The target is a bacterial cyclic nucleotide-binding domain-containing protein, possibly represented here by a single domain. The site is formed mainly by β-strands and their adjoining loops, and the binder is a helical miniprotein of 80 residues. All structures and outcomes described here are predicted by modelling, and none has been checked by experiment.

Target sequence: MIDMPPPSSLPKADLRGLIAAIAAATSEDSLGNVFQAQQWELVAPYLQPMQLVSGQVLFAQGASDRTLYFVESGSLSVHYEDEKERLRLAIVGPGSLVGEGAFFSHRPRSATVQAGSDARLWALPALRYAELCNRQPALALQLAMAAGAVLAKRLANRRRRIAAT

Starting binder sequence: MDDWLKKLIDQNREALEDYEAAGETPEAKEKVKEKIWFFIMHYFKKAKTDDTDVVLKAAKENFSESRYNIVLEVVKEIKQ

Predicted starting complex, target first:
Amino acid sequence: MIDMPPPSSLPKADLRGLIAAIAAATSEDSLGNVFQAQQWELVAPYLQPMQLVSGQVLFAQGASDRTLYFVESGSLSVHYEDEKERLRLAIVGPGSLVGEGAFFSHRPRSATVQAGSDARLWALPALRYAELCNRQPALALQLAMAAGAVLAKRLANRRRRIAAT
Amino acid sequence: MDDWLKKLIDQNREALEDYEAAGETPEAKEKVKEKIWFFIMHYFKKAKTDDTDVVLKAAKENFSESRYNIVLEVVKEIKQ
């Protein structure tokens, strides 16, 4: 069964909050100015809004889903146990993303992501990313490059070496 | 148990050092408290305990009063 496209009368996804969060973000692992507003309008139909309540698990280590998530508001914890059973933990805030590890590698989630507060996210499921690749390949490439930059910044953080989320 | 408690103290120390280096802003305080909460919960899981008094005693023995008070705030929130 395939999902029906939304009728033309449905409200378009409103990314103004996400765009503002990206512009305001100061963390090293934020997305940065990946898109102009017009480009975000072209990407918006591929994103689905979602809300987490504090404590809710977005995805668990070992899960097979490949969805990429952009953080508009709230805080998320990213955690896993390393080979010495030590808890590795990072906090991801607005203007960044989680889920890039499985998005790129096609392997199970390397960490658990859990809401540290009420949070608003935008989901990009793998099927929707494939559709973006078909319809807007330059934007899909730029989005993947931005997610890759986040991954690279996270790997370079010596004090908090976090596996890809 | 002592090994896991030492790991907890070491990880809390690192988080508290990051908080201090960040300028001890309210935003940094909320971040460090969230990290300490996760480290304490992980300690409880690995050591198979829920004894917050052991955590507080170790924090008092190993940290300055200002660092201890942050751990105490987190423990109070756990008990609620």

In the starting complex, binder helix 2 lies across target S77, H79, L87, L89 and I91 and reaches the acidic residues E81 and E85. Binder helix 1 contacts target E85, R86, L87, R159 and R160. Each design is built from, and compared with, the parent sequence, meaning the most favorable binder up to that point. All mutations are in the binder.

The first design, F38G, removes a helix 2 aromatic ring that rests against target S77, H79, L89 and Q114. Predicted binding is weaker, and the mutation is dropped. The complex can no longer be modelled with confidence, so new contacts cannot be assigned. Glycine probably leaves this patch uncovered and may also loosen the helix.

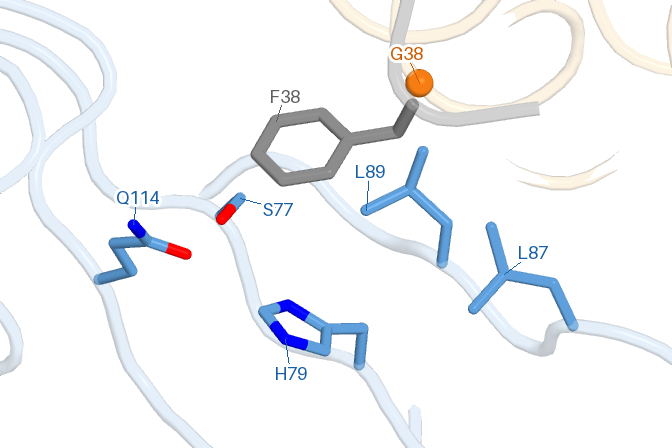
F38G is shown with the old side chain in gray, the new residue in orange, and target S77, H79, L87, L89 and Q114 in blue. Each close-up shows one of several predicted models, with close polar atoms joined by dashes; some don't hold up in repeat predictions, and the text doesn't count them.

The next design combines F38M with F39Y, whose original phenylalanine touches target L87 and L89 alongside the patch covered by F38. The predicted effect is positive, and both mutations enter the parent sequence. M38 keeps H79 and L89 but gives up S77 and Q114, while Y39 retains both leucines. A flexible methionine may fit more comfortably than a rigid ring, but the contacts do not explain the gain, and neither mutation can be credited alone.

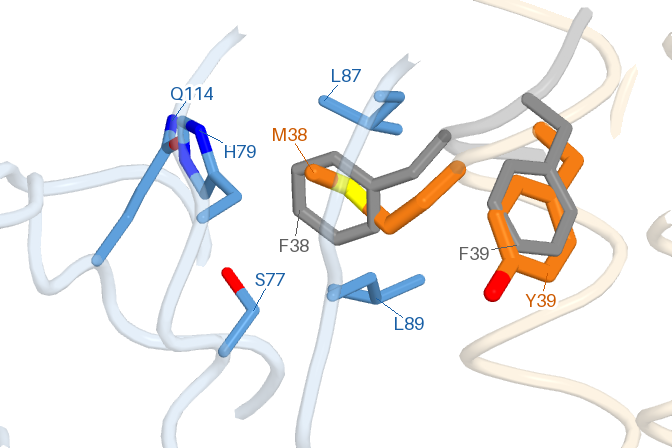
F38M and F39Y are shown with target S77, H79, L87, L89 and Q114.

E34D shortens a helix 2 glutamate that hydrogen-bonds to target S75 and lies against I91 and G116. The result is a large predicted loss, so E34 stays. The binder's placement becomes too uncertain to read contacts from. Aspartate keeps the charge but has one less methylene, which may put its carboxylate too near the nonpolar I91, and it is also less suited to a helix.

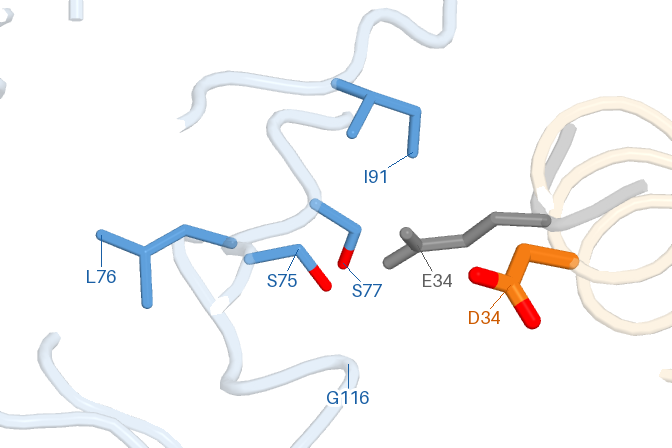
E34D is shown with target S75, L76, S77, I91 and G116.

M38E puts an acidic side chain where methionine contacts target H79 and L89. Predicted binding is much weaker, and the design is discarded. Again, no reliable arrangement of the complex emerges. Glutamate is close to methionine in size, so the likely problem is the cost of burying a charge against L89. Together with the glycine result, this suggests that position 38 needs nonpolar bulk.

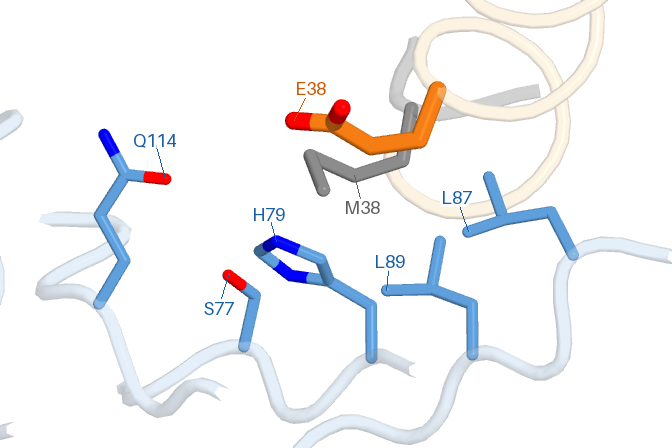
M38E is shown with target S77, H79, L87, L89 and Q114.

In helix 1, K7I replaces a lysine that lies against target R86. This gives a predicted gain, and I7 is carried forward. The isoleucine contacts the same arginine. It probably offers a nonpolar surface to the aliphatic part of R86 while removing the repulsion between two positive side chains.

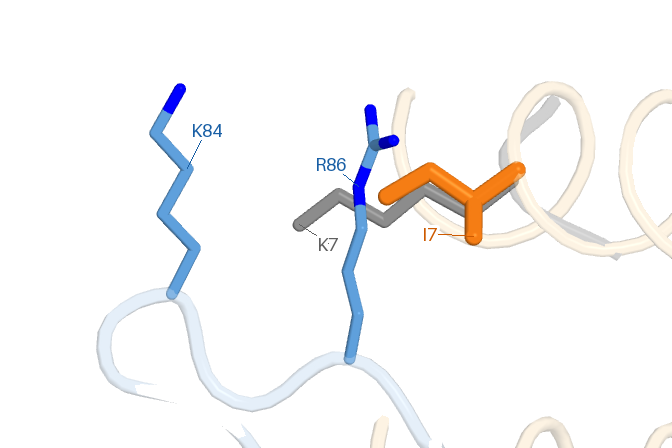
K7I is shown with target K84 and R86.

E34P substitutes proline for the glutamate that meets target S75, I91 and G116. The predicted effect is strongly negative, and the parent sequence is unchanged. P34 only grazes G116, and nearby binder K31 also loses its contact with I91. Proline cannot donate a backbone hydrogen bond, so it may distort this stretch of helix 2, consistent with a disruption that extends beyond the mutated residue.

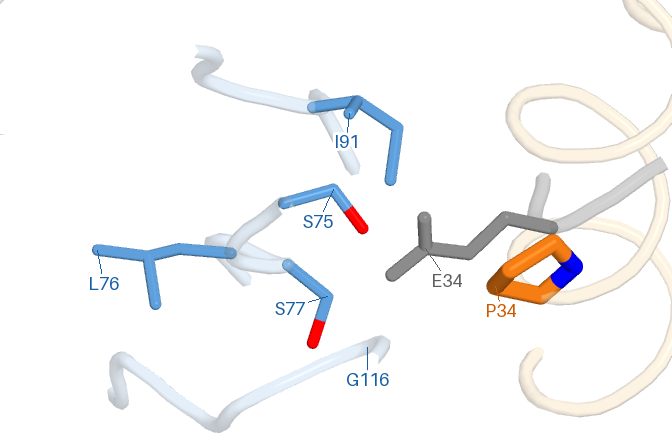
E34P is shown with target S75, L76, S77, I91 and G116.

Q11H and D18R together alter the polar contacts of helix 1, where Q11 hydrogen-bonds to the backbone of target L87 and D18 forms a salt bridge with target R160. Predicted binding is weaker, and neither is kept. H11 makes only marginal contact with L87, and R18 has no persistent partner. Histidine may lack the reach of glutamine, and arginine brings a like charge toward R160. Either mutation, or both, could account for the loss.

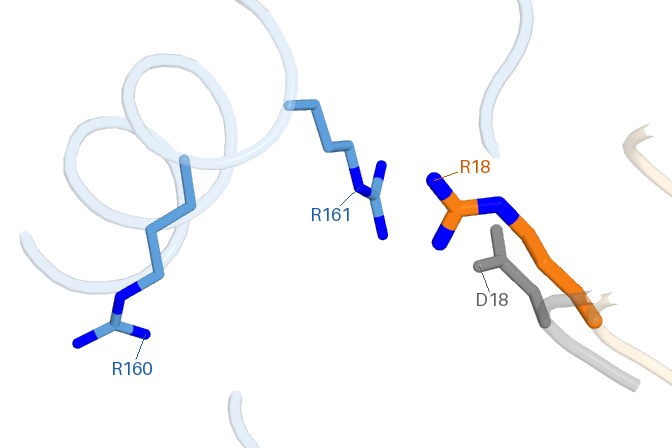
D18R is shown with target R160 and R161.

E34I exchanges the glutamate beside target S75, I91 and G116 for a branched hydrocarbon side chain. The predicted effect is positive, and I34 joins the parent sequence. The hydrogen bond to S75 disappears, while the contacts with I91 and G116 remain. Nonpolar coverage of this patch appears to be worth more than that bond, and glutamate may have served mainly through its aliphatic stem.

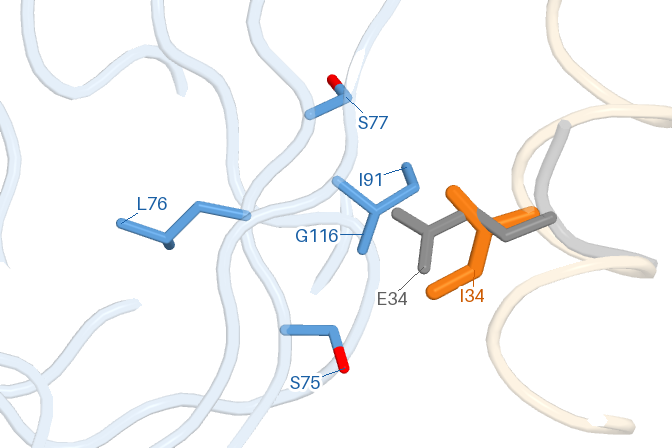
E34I is shown with target S75, L76, S77, I91 and G116.

L8F enlarges a helix 1 residue that makes no lasting contact with the target. Predicted binding is essentially unchanged, so L8 is retained. The phenylalanine does not engage the target either, which probably explains why the added bulk brings no benefit.

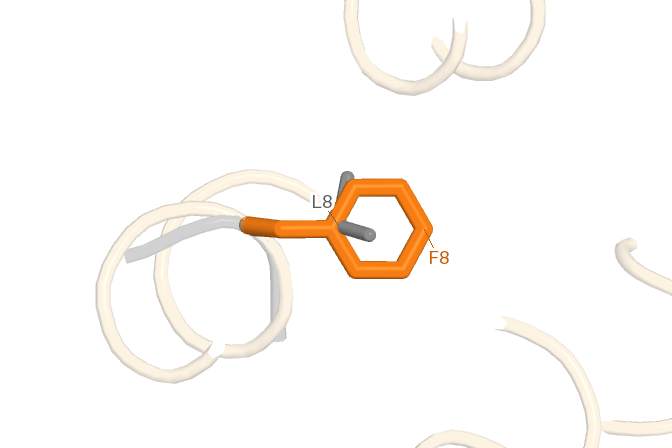
L8F is shown, with no target residue near enough to be drawn.

Another design pairs I34L with K46Q. In the parent sequence, I34 covers target I91 and G116, while K46 forms salt bridges with target E81 and E85 and lies along E85. The predicted effect is neutral, and the pair is not adopted. L34 keeps the isoleucine's contacts, Q46 makes only a hydrogen bond to E81, and binder E14 gains a salt bridge with target R159. Leucine seems a workable substitute and the K46 salt bridges may be dispensable, although opposing effects could be cancelling.

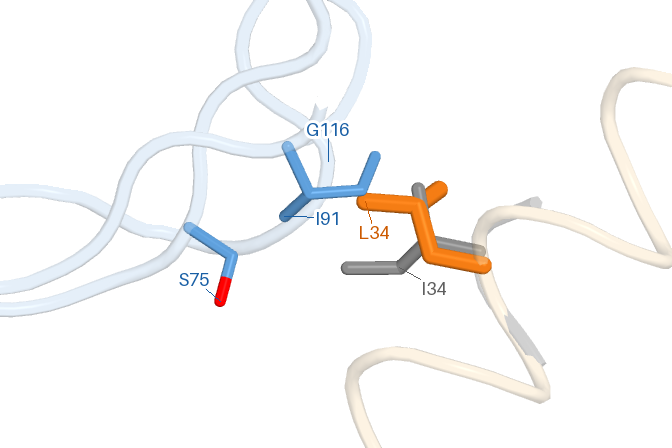
I34L is shown with target S75, I91 and G116.

Y39F and H42Y are introduced together in helix 2. Y39 sits against target L87 and L89, while H42 contacts target E81, R86 and L87 and hydrogen-bonds to E81 and the backbone of E85. A large predicted loss follows, and both are rejected. F39 and Y42 preserve these interactions, and Y42 adds close contact with E85, but binder K45 loses its salt bridge with E81. The larger ring at 42 may crowd this region, or the hydroxyl at 39 may matter. The contacts do not readily explain so large a drop, and the two mutations cannot be separated.

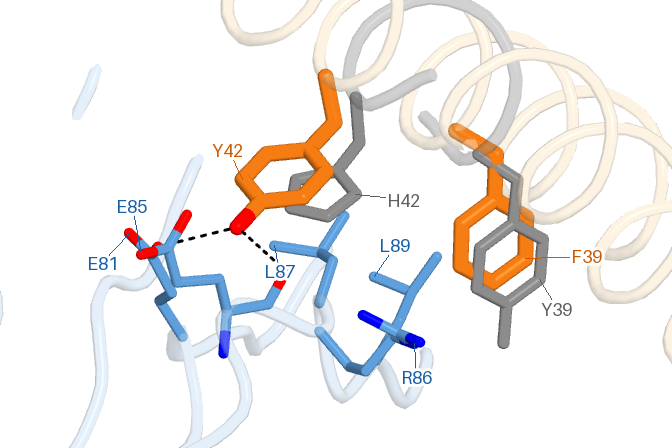
H42Y and Y39F are shown with target E81, E85, R86, L87 and L89.

E77K reverses the charge of a binder residue in helix 4 that has no regular contact with the target. There is no appreciable predicted change, and the glutamate stays. K77 likewise finds no partner, suggesting that charge at this position has little bearing on the interface.

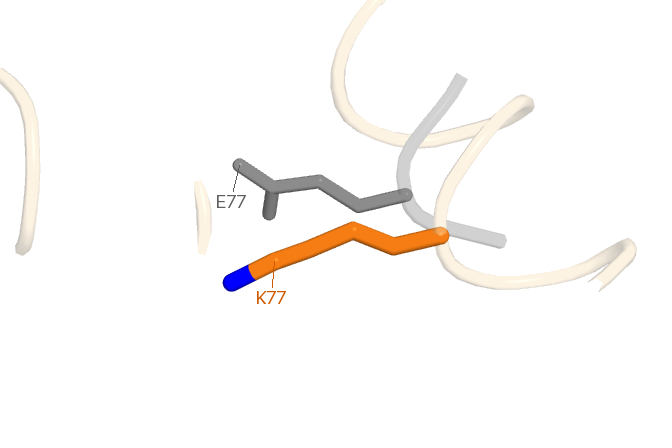
Binder mutation E77K is shown, with no target residue in range to be drawn.

K31Y places an aromatic ring where a helix 2 lysine leans on target I91. Predicted binding stays about level, and the mutation is not taken up. Y31 keeps I91 and also reaches target S75. The position may be exposed enough that the extra contact buries little surface.

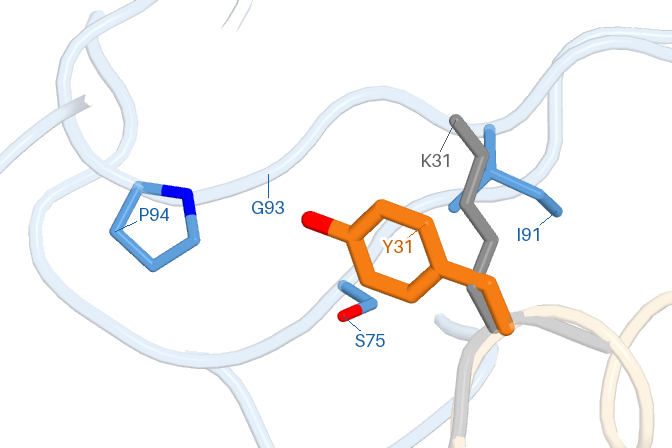
K31Y is shown with target S75, I91, G93 and P94.

K31R changes the same lysine, next to target I91, while preserving its charge. The predicted effect is negligible, and K31 remains. Arginine also rests against I91. Lysine, tyrosine and arginine all seem able to supply the modest nonpolar contact made here.

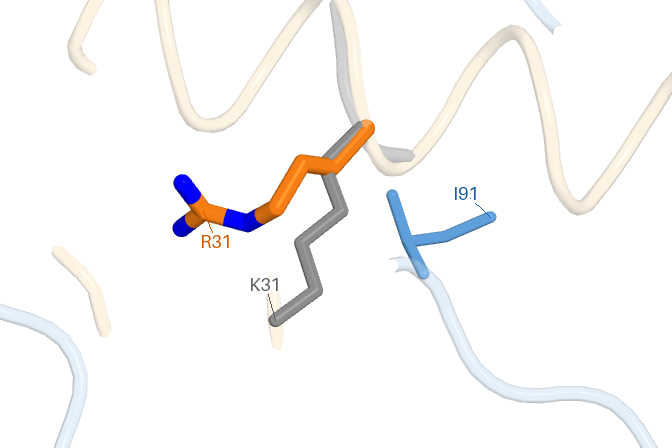
K31R is shown with target I91.

I34T replaces the isoleucine covering target I91 and G116 with a smaller residue that is also β-branched but carries a hydroxyl. The outcome is a predicted loss, so I34 is kept. T34 still touches I91 but no longer reaches G116. Across the variants at this position, the best fit appears to be a nonpolar side chain long enough to span both residues without disrupting the helix.

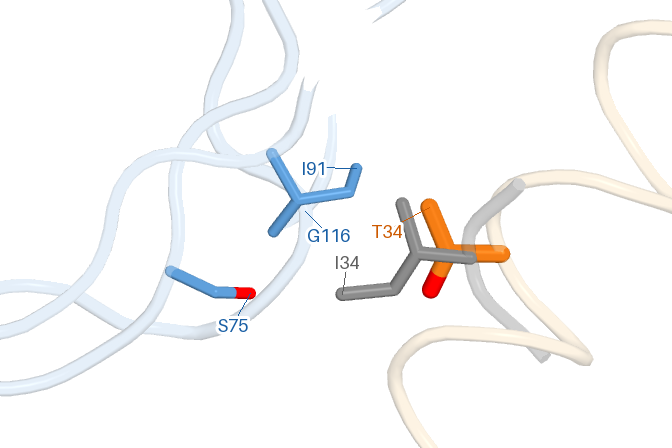
I34T is shown with target S75, I91 and G116.

Y39W is combined with K45N, changing the tyrosine on target L87 and L89 and the lysine that forms a salt bridge with target E81. The predicted effect is negative, and neither is carried forward. W39 keeps both leucines and adds a hydrogen bond to the L87 backbone, whereas N45 falls out of contact with the target. The lost salt bridge may outweigh the new bond, or tryptophan may be too bulky. This salt bridge also disappears in the Y39F/H42Y design, which hints at its value without isolating it.

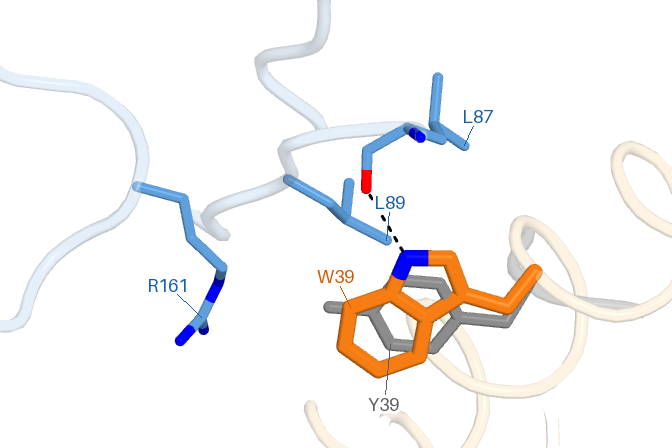
Y39W is shown with target L87, L89 and R161.

E14K reverses the charge of a helix 1 glutamate that has no consistent target partner in the parent sequence. Predicted binding is about the same, and the mutation is left out. K14 also stays free of the target. Although target arginines lie nearby, the side chain probably has room to turn toward solvent.

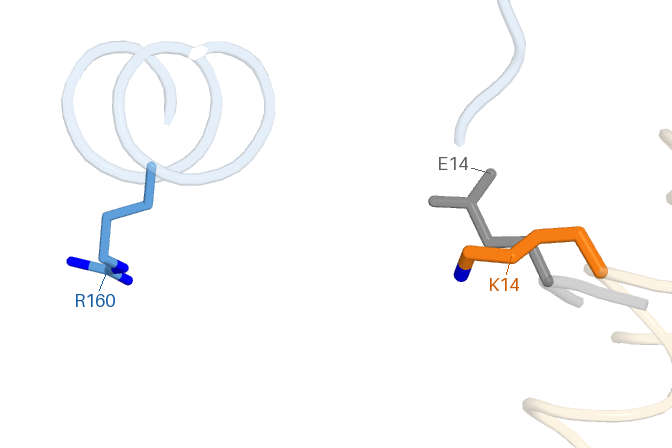
E14K is shown with target R160.

The best design overall carries K7I, E34I, F38M and F39Y. Its predicted binding is much stronger than that of the starting binder, and its interface is modelled with confidence.

Final binder sequence: MDDWLKILIDQNREALEDYEAAGETPEAKEKVKIKIWMYIMHYFKKAKTDDTDVVLKAAKENFSESRYNIVLEVVKEIKQ

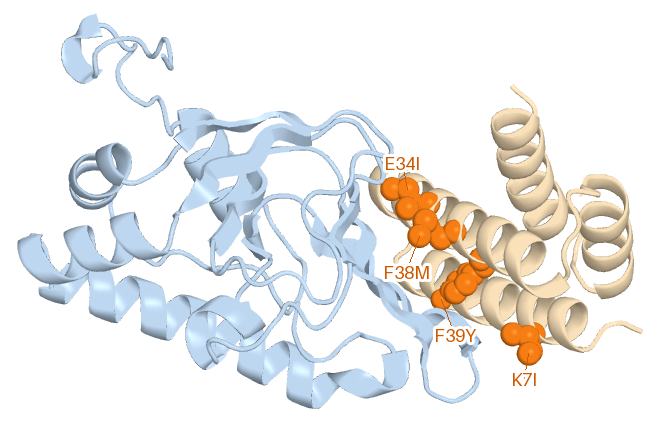
The final complex is shown with the target in pale blue, the binder in pale orange, and the side chains that differ from the start as orange spheres.

For this target, the predictions favor an intact helix that lays nonpolar side chains along the strand bearing target L87, L89 and I91. Binder position 34 is best served by isoleucine, or possibly leucine, spanning target I91 and G116. Position 38 needs nonpolar bulk against target H79 and L89, and the favored combination is methionine there with tyrosine at 39 over the two leucines. On helix 1, isoleucine at 7 is preferred to lysine against target R86, which binder W4 also contacts.

Around this core, the predictions support keeping the polar contacts, although their evidence comes only from paired mutations. These are binder Q11 to the backbone of target L87, binder H42 to target E81 and the E85 backbone, and binder K45 to target E81. Binder K46 adds salt bridges but may be replaceable, position 31 accepts several long side chains, and the changes at 8, 14 and 77 make little difference. The predictions disfavor aspartate, proline or threonine at 34, glycine or glutamate at 38, and the pairs Q11H/D18R, Y39F/H42Y and Y39W/K45N. Overall, they reward matching the chemistry of each target patch more than simply adding contacts.